A tryptophan set in a helix, near a leucine and a methionine, is the most distinctive residue of this site on the DUF3717 domain-containing protein from Pelagibacterium.

Target sequence: MKTLTRNELALMLVWTFRDQRVESAAKPHGDALALYCNVMALPVAEAATIVHHARSGDVPPSDPVALARWTRGMILLCDMLAQPMCSLSIAEADGKPAGLAA

The binder is a nanobody with this starting sequence: EVQLVESGGRLVRTGGSLRLSCAASGLDSPLYDISWFRQAPGKEREVVADITLMSGSTWHADFVKGRFTISRDNAKNTVYLQMNSLKPEDTAVYYCARRRLLVRDSKPHWGQGTQVTVSS

Backbone model:
Amino acid sequence: MKTLTRNELALMLVWTFRDQRVESAAKPHGDALALYCNVMALPVAEAATIVHHARSGDVPPSDPVALARWTRGMILLCDMLAQPMCSLSIAEADGKPAGLAA
Amino acid sequence: EVQLVESGGRLVRTGGSLRLSCAASGLDSPLYDISWFRQAPGKEREVVADITLMSGSTWHADFVKGRFTISRDNAKNTVYLQMNSLKPEDTAVYYCARRRLLVRDSKPHWGQGTQVTVSS
């Protein structure tokens, strides 16, 4: 069974934050909401780095200092996505992420 | 509604080739994998190959590596399994399946299956 790679996850994050604009869209796609919710369940520093670079498509970050925090965030997200904190059924019901409650 | 329709399964001789197709509809996000599974009589379903729709990255099980190739036509929402150097052991019902990446304990969405039979 294929495992999710860090590059694949980075593309999913760009789709979520840049293309779907999950942070500001009136009705974001449920998959984008679910991924957003899981990102917001990460430690604050990793989440902030991920959101900043996913918005711009600078993935992985060009800046070497940011890259270490990004890499730690990707590892944590890959582990989390085996048992996500938020699921598509939660996103369908409300549109708001449940990540803060985790 | 997600629908997966497999086609292309038939009787072939040992050493032959066959291409299976999985036509997917109702997919409105790139956050999933499409996989080929097979199930031989009296055996459990086993994964043959995966493709990630976001990246196009592929994976193949060791028992088919070098003989089978999974691929995708993005324009047609169709995933293929090219099967070369077929052996009698490859006789099975082949299924395509979709698994969502962001659902805890996600059950795959299965197609109906297509029979592949390899004669000696």

All structures here are predicted, and every change in binding is computed from them rather than measured. Residues are numbered sequentially along each chain, not by an antibody scheme. Each trial is made from, and compared with, the best design so far, called the parent.

Q: What happens with S57K in the binder's CDR2 and R104W in its CDR3?

A: The pair is predicted to destabilize the complex. One loop gains a positive charge while the other trades one for an aromatic ring. Neither design has a reliable position on the target, so contacts cannot explain the result.

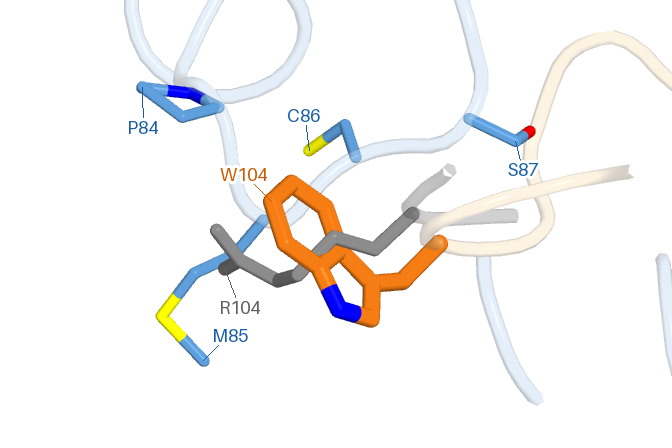
R104W near target P84, M85, C86 and S87, with the old binder laid onto the new pose, the old side chain gray, the new one orange and target residues blue. Dashes in these pictures mark polar contacts in a single prediction; the discussion ignores those that don't recur across predictions.

Q: How does the parent respond to W59P in CDR2 with L101I in CDR3?

A: These substitutions are predicted to destabilize the complex. Proline removes an aromatic ring and restricts the backbone, while isoleucine moves a branch closer to the main chain. The binding geometry remains uncertain, and neither can be singled out.

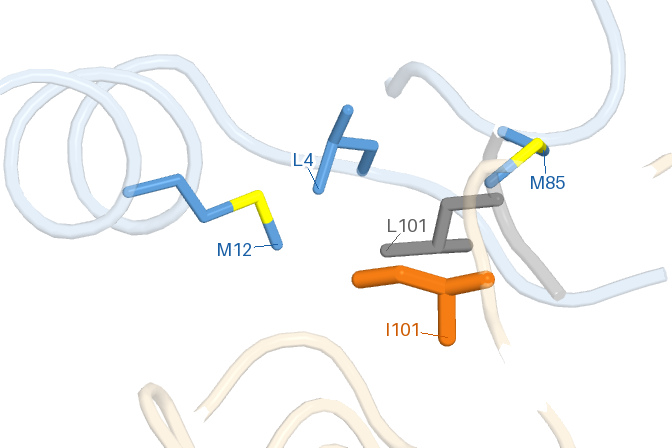
L101I, shown with target L4, M12 and M85.

Q: What does T52Y do in CDR2?

A: It is predicted to destabilize the complex. The hydroxyl now sits on a long aromatic side chain, but neither version is placed well enough to say what it meets.

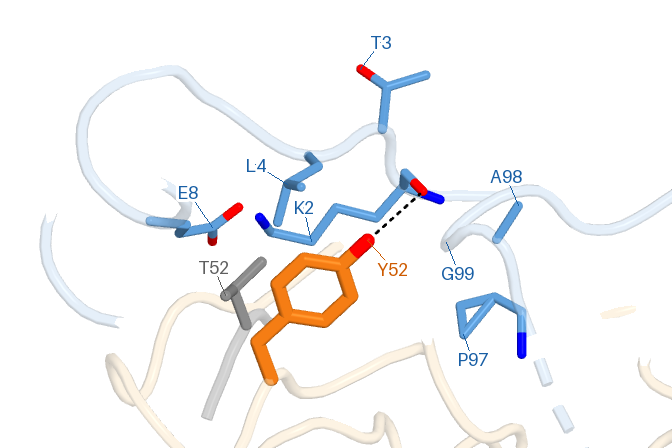
T52Y, with target residues including K2, T3, L4 and E8.

Q: What about D28T and S29H together in CDR1?

A: The prediction is a less stable complex. The loop loses a negative charge and gains a ring, with no dependable contacts to interpret.

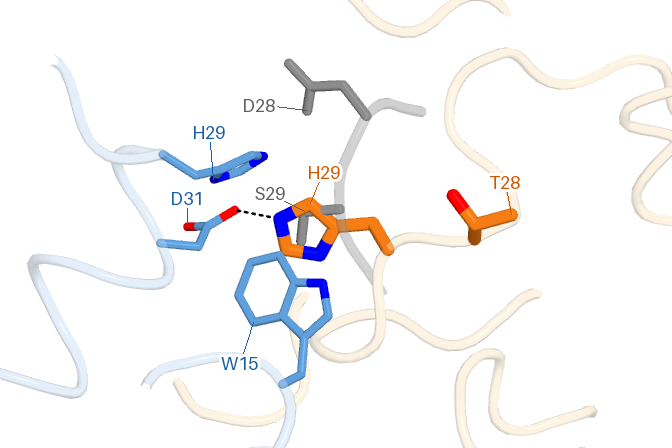
D28T and S29H beside target W15, H29 and D31.

Q: How do S29T and P30V fare in the same loop?

A: Together they are predicted to destabilize the complex. Both introduce branched side chains, and proline's backbone restraint is lost, but how the binder sits is still unresolved.

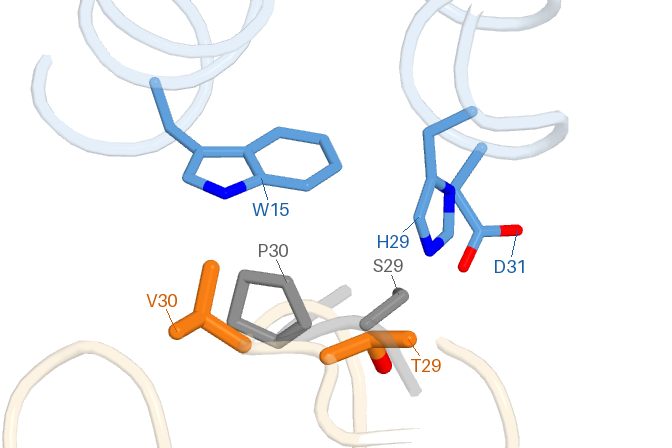
S29T and P30V, with target W15, H29 and D31.

Q: What follows from S55R in CDR2?

A: This substitution is expected to destabilize the complex. A small polar residue becomes long and positively charged, though the uncertain structures offer no explanation.

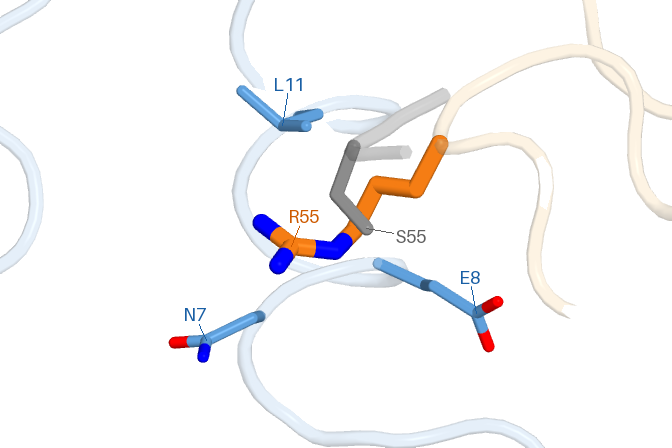
S55R near target N7, E8 and L11.

Q: What is the effect of L31K in CDR1?

A: It is predicted to destabilize the complex, so the starting design remains the parent. Lysine is costlier to bury than leucine, but neither structure is trustworthy enough to show burial.

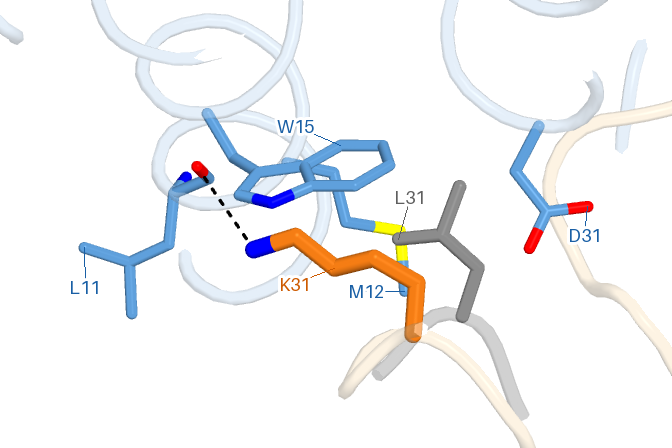
L31K, with target L11, M12, W15 and D31.

Q: What does M54I do in CDR2?

A: It is predicted to stabilize the complex and is carried forward. The previously uncertain binder now takes a defined position, with its I54 against E8, L11 and M12 on a target helix. A shorter, branched hydrophobic side chain may fit this surface better than flexible methionine.

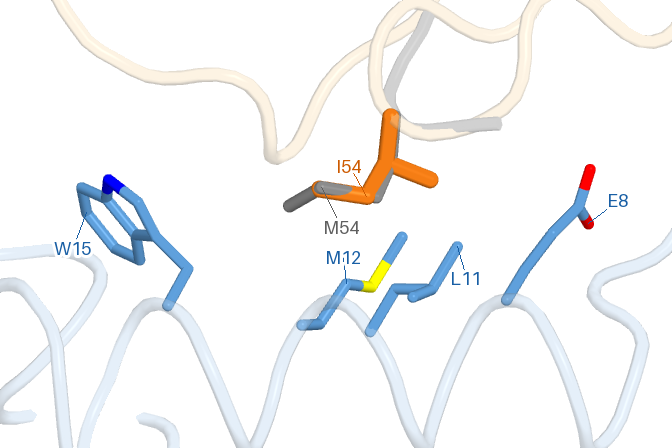
M54I beside target E8, L11, M12 and W15.

Q: What happens when I54L in CDR2 is combined with R99K in CDR3?

A: The combination is predicted to destabilize the complex greatly. In the parent, I54 lies against target E8, L11 and M12, and R99 against target M1. The variant can no longer be placed reliably. Both substitutions keep their chemical class, which suggests that shape matters, but either could be responsible.

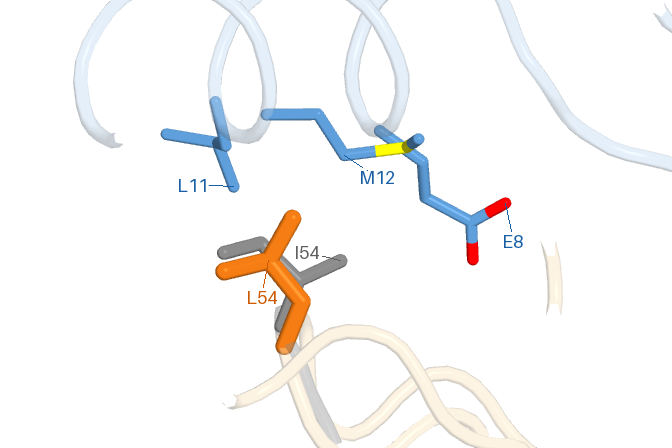
I54L, with target E8, L11 and M12.

Q: How does S29Y in CDR1 fare?

A: It is predicted to destabilize the complex. Like serine, tyrosine touches target W15 and H29 and hydrogen bonds to target D31. It also packs against D31, as binder L102 now does. However, binder D28 loses its hydrogen bond and packing with target H29, and binder W59 leaves target K2. The ring's bulk may disturb other contacts.

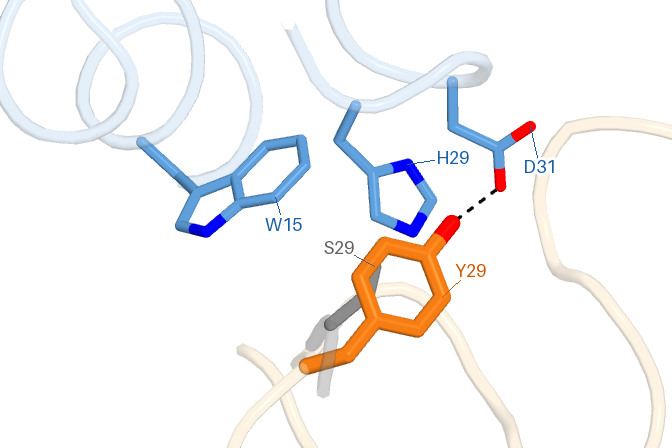
S29Y among target W15, H29 and D31.

Q: What comes of T52Y in CDR2 with R100H in CDR3?

A: The pair is predicted to stabilize the complex, and both join the parent. Binder T52 only grazes target K2 and E8, whereas Y52 lies along K2, T3, L4 and E8 and hydrogen bonds to the backbone of K2 and L4. Binder H100 replaces arginine's salt bridge to target D31 with a hydrogen bond and packing. This trial cannot divide the credit. Since T52Y alone is unfavorable in the starting design, its value probably depends on the other residues present.

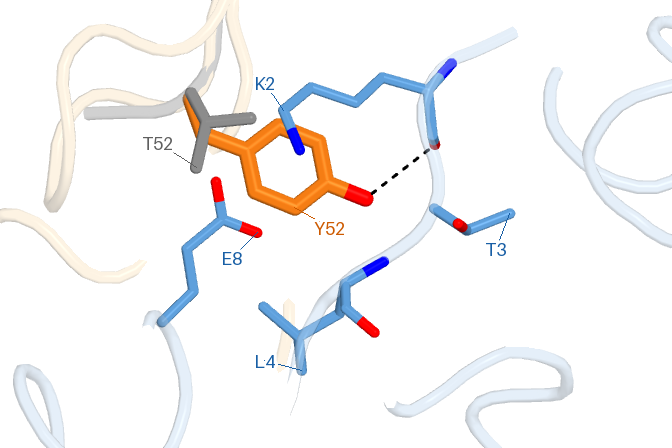
T52Y with target K2, T3, L4 and E8, the old binder laid onto the new pose.

Q: What about Y32K in CDR1 with S57F in CDR2?

A: They are predicted to destabilize the complex strongly. Binder K32 forms a salt bridge with target D31, which tyrosine hardly reaches. Binder F57 stays against target K2 but lacks serine's hydrogen bond to E8. The binder also moves, losing packing from its D28 to target H29 and its V47 to target M1, along with its D50 hydrogen bond to the K2 backbone. The new salt bridge apparently cannot offset these losses.

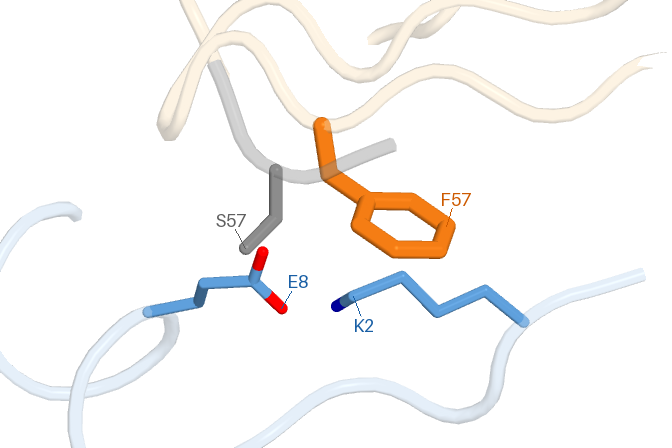
S57F beside target K2 and E8.

Q: What does D33E do in CDR1?

A: It is predicted to stabilize the complex and is kept. Aspartate has no consistent target contact, while the longer glutamate just brushes target M1 and K2. Binder V47 loses its contact with M1. Bringing a negative charge nearer the lysine may help, but such faint contacts explain little.

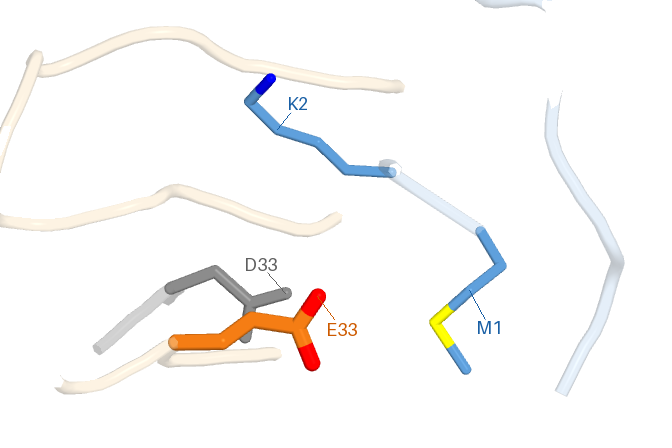
D33E near target M1 and K2.

Q: How does the parent respond to R104K in CDR3?

A: Predicted stability is essentially unchanged, and the parent stays. Lysine still rests against target A82 but loses arginine's hydrogen bond to the target M80 backbone as the binder repositions. That bond seems dispensable here.

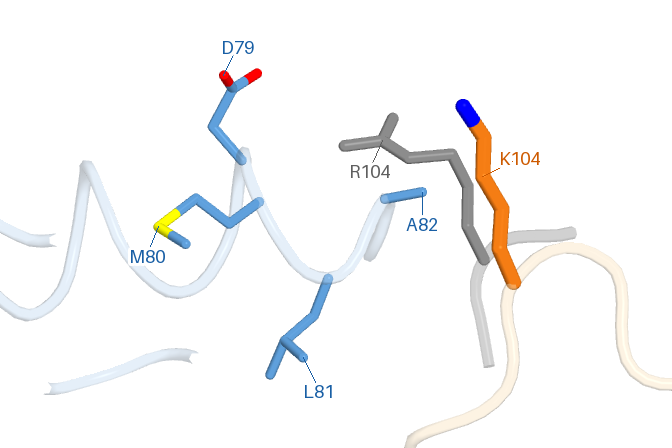
R104K, with target D79, M80, L81 and A82.

Q: What happens with Y52T in CDR2?

A: The reversal is predicted to destabilize the complex. Threonine touches target K2 and E8 and hydrogen bonds to E8, but gives up the backbone bonds and the packing against T3 and L4. Binder S57 switches its hydrogen bond from target K2 to E8, binder L102 leaves target D31, and binder R104 loses its bond to target M80. This trial isolates Y52, whose reach to the target's N-terminal loop probably accounts for its benefit in this parent.

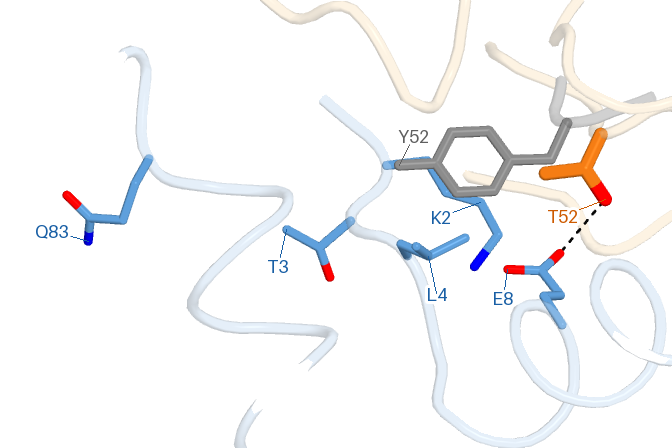
Y52T, with target K2, T3, L4, E8 and Q83.

Q: What is the effect of P30Y in CDR1?

A: A large destabilization of the complex is predicted. Either ring lies against target W15, but with tyrosine, binder S29 and L102 lose their packing against target H29 and D31 respectively, and binder R104 loses its bond to target M80. Proline's compactness or rigidity may keep the surrounding interface aligned.

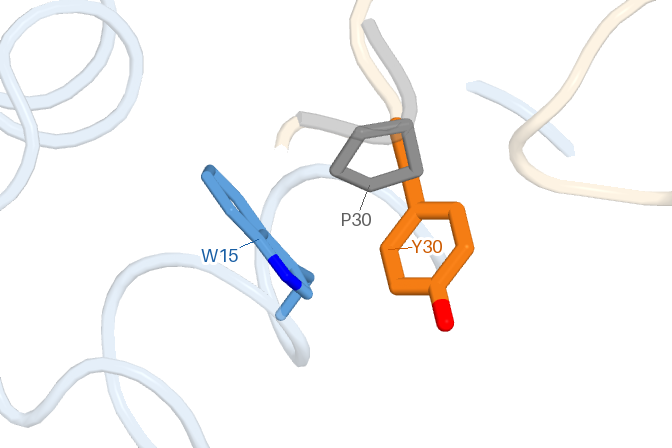
P30Y beside target W15.

Q: How do E33D in CDR1 and L101Y in CDR3 fare together?

A: They are predicted to destabilize the complex sharply. Binder D33 loses glutamate's light touch on target M1 and K2. Binder Y101 gives up leucine's packing against target M12 and only skims K2 and L81. The binder settles differently: its V47 regains target M1 and its S57 bonds to target E8, but its L102 leaves target D31 and its R104 leaves target M80 and A82. E33D undoes a favorable substitution, so tyrosine's own share is unclear.

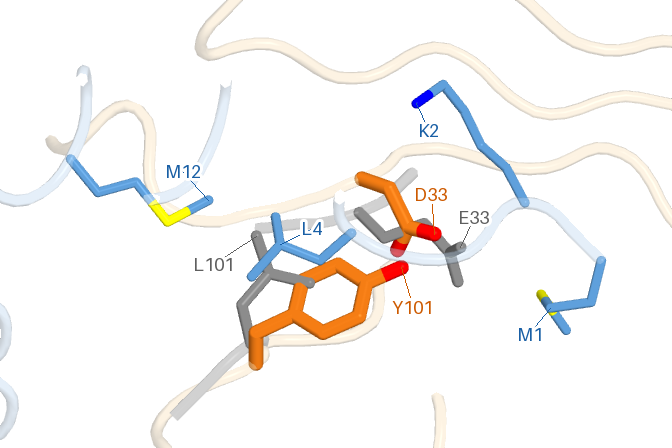
L101Y and E33D, with target M1, K2, L4 and M12.

The best design overall carries D33E, T52Y, M54I and R100H. It is predicted to form a far more stable complex than the starting design, with moderate confidence in its modelled interface.

Final sequence: EVQLVESGGRLVRTGGSLRLSCAASGLDSPLYEISWFRQAPGKEREVVADIYLISGSTWHADFVKGRFTISRDNAKNTVYLQMNSLKPEDTAVYYCARRHLLVRDSKPHWGQGTQVTVSS

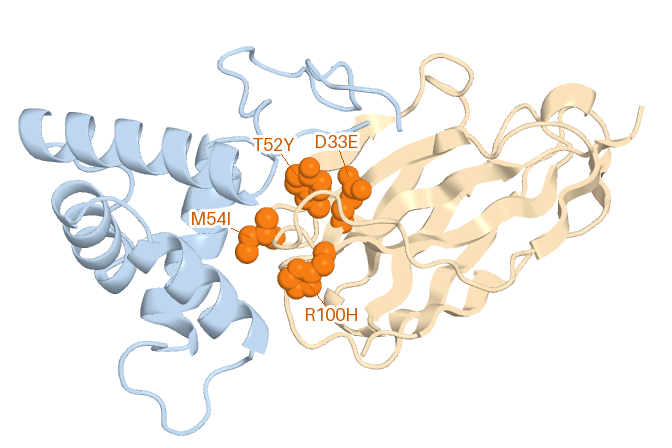
The whole final complex, with the target pale blue, the binder pale orange and side chains that differ from the start as orange spheres.

For this target, the predictions favor compact hydrophobic side chains over the helical patch of L11, M12 and W15, supplied by binder P30, L31, I54, L101 and L102. With that patch covered, they favor tyrosine at binder position 52, which offers the target's N-terminal loop both a ring and hydrogen bonds. Binder D50 and W59 also meet that loop, and glutamate is preferred to aspartate nearby at binder position 33.

Polar residues complete the modelled interface: binder D28 bonds to target H29, binder S29 and H100 to target D31, and binder S55 and S57 to target E8 and K2 respectively. Binder position 104 accepts arginine or lysine. The predictions argue against bulky tyrosine at binder positions 29 and 30, and against the pairs I54L with R99K, Y32K with S57F, and E33D with L101Y. They favor judging each new contact by what the rest of the interface gives up for it.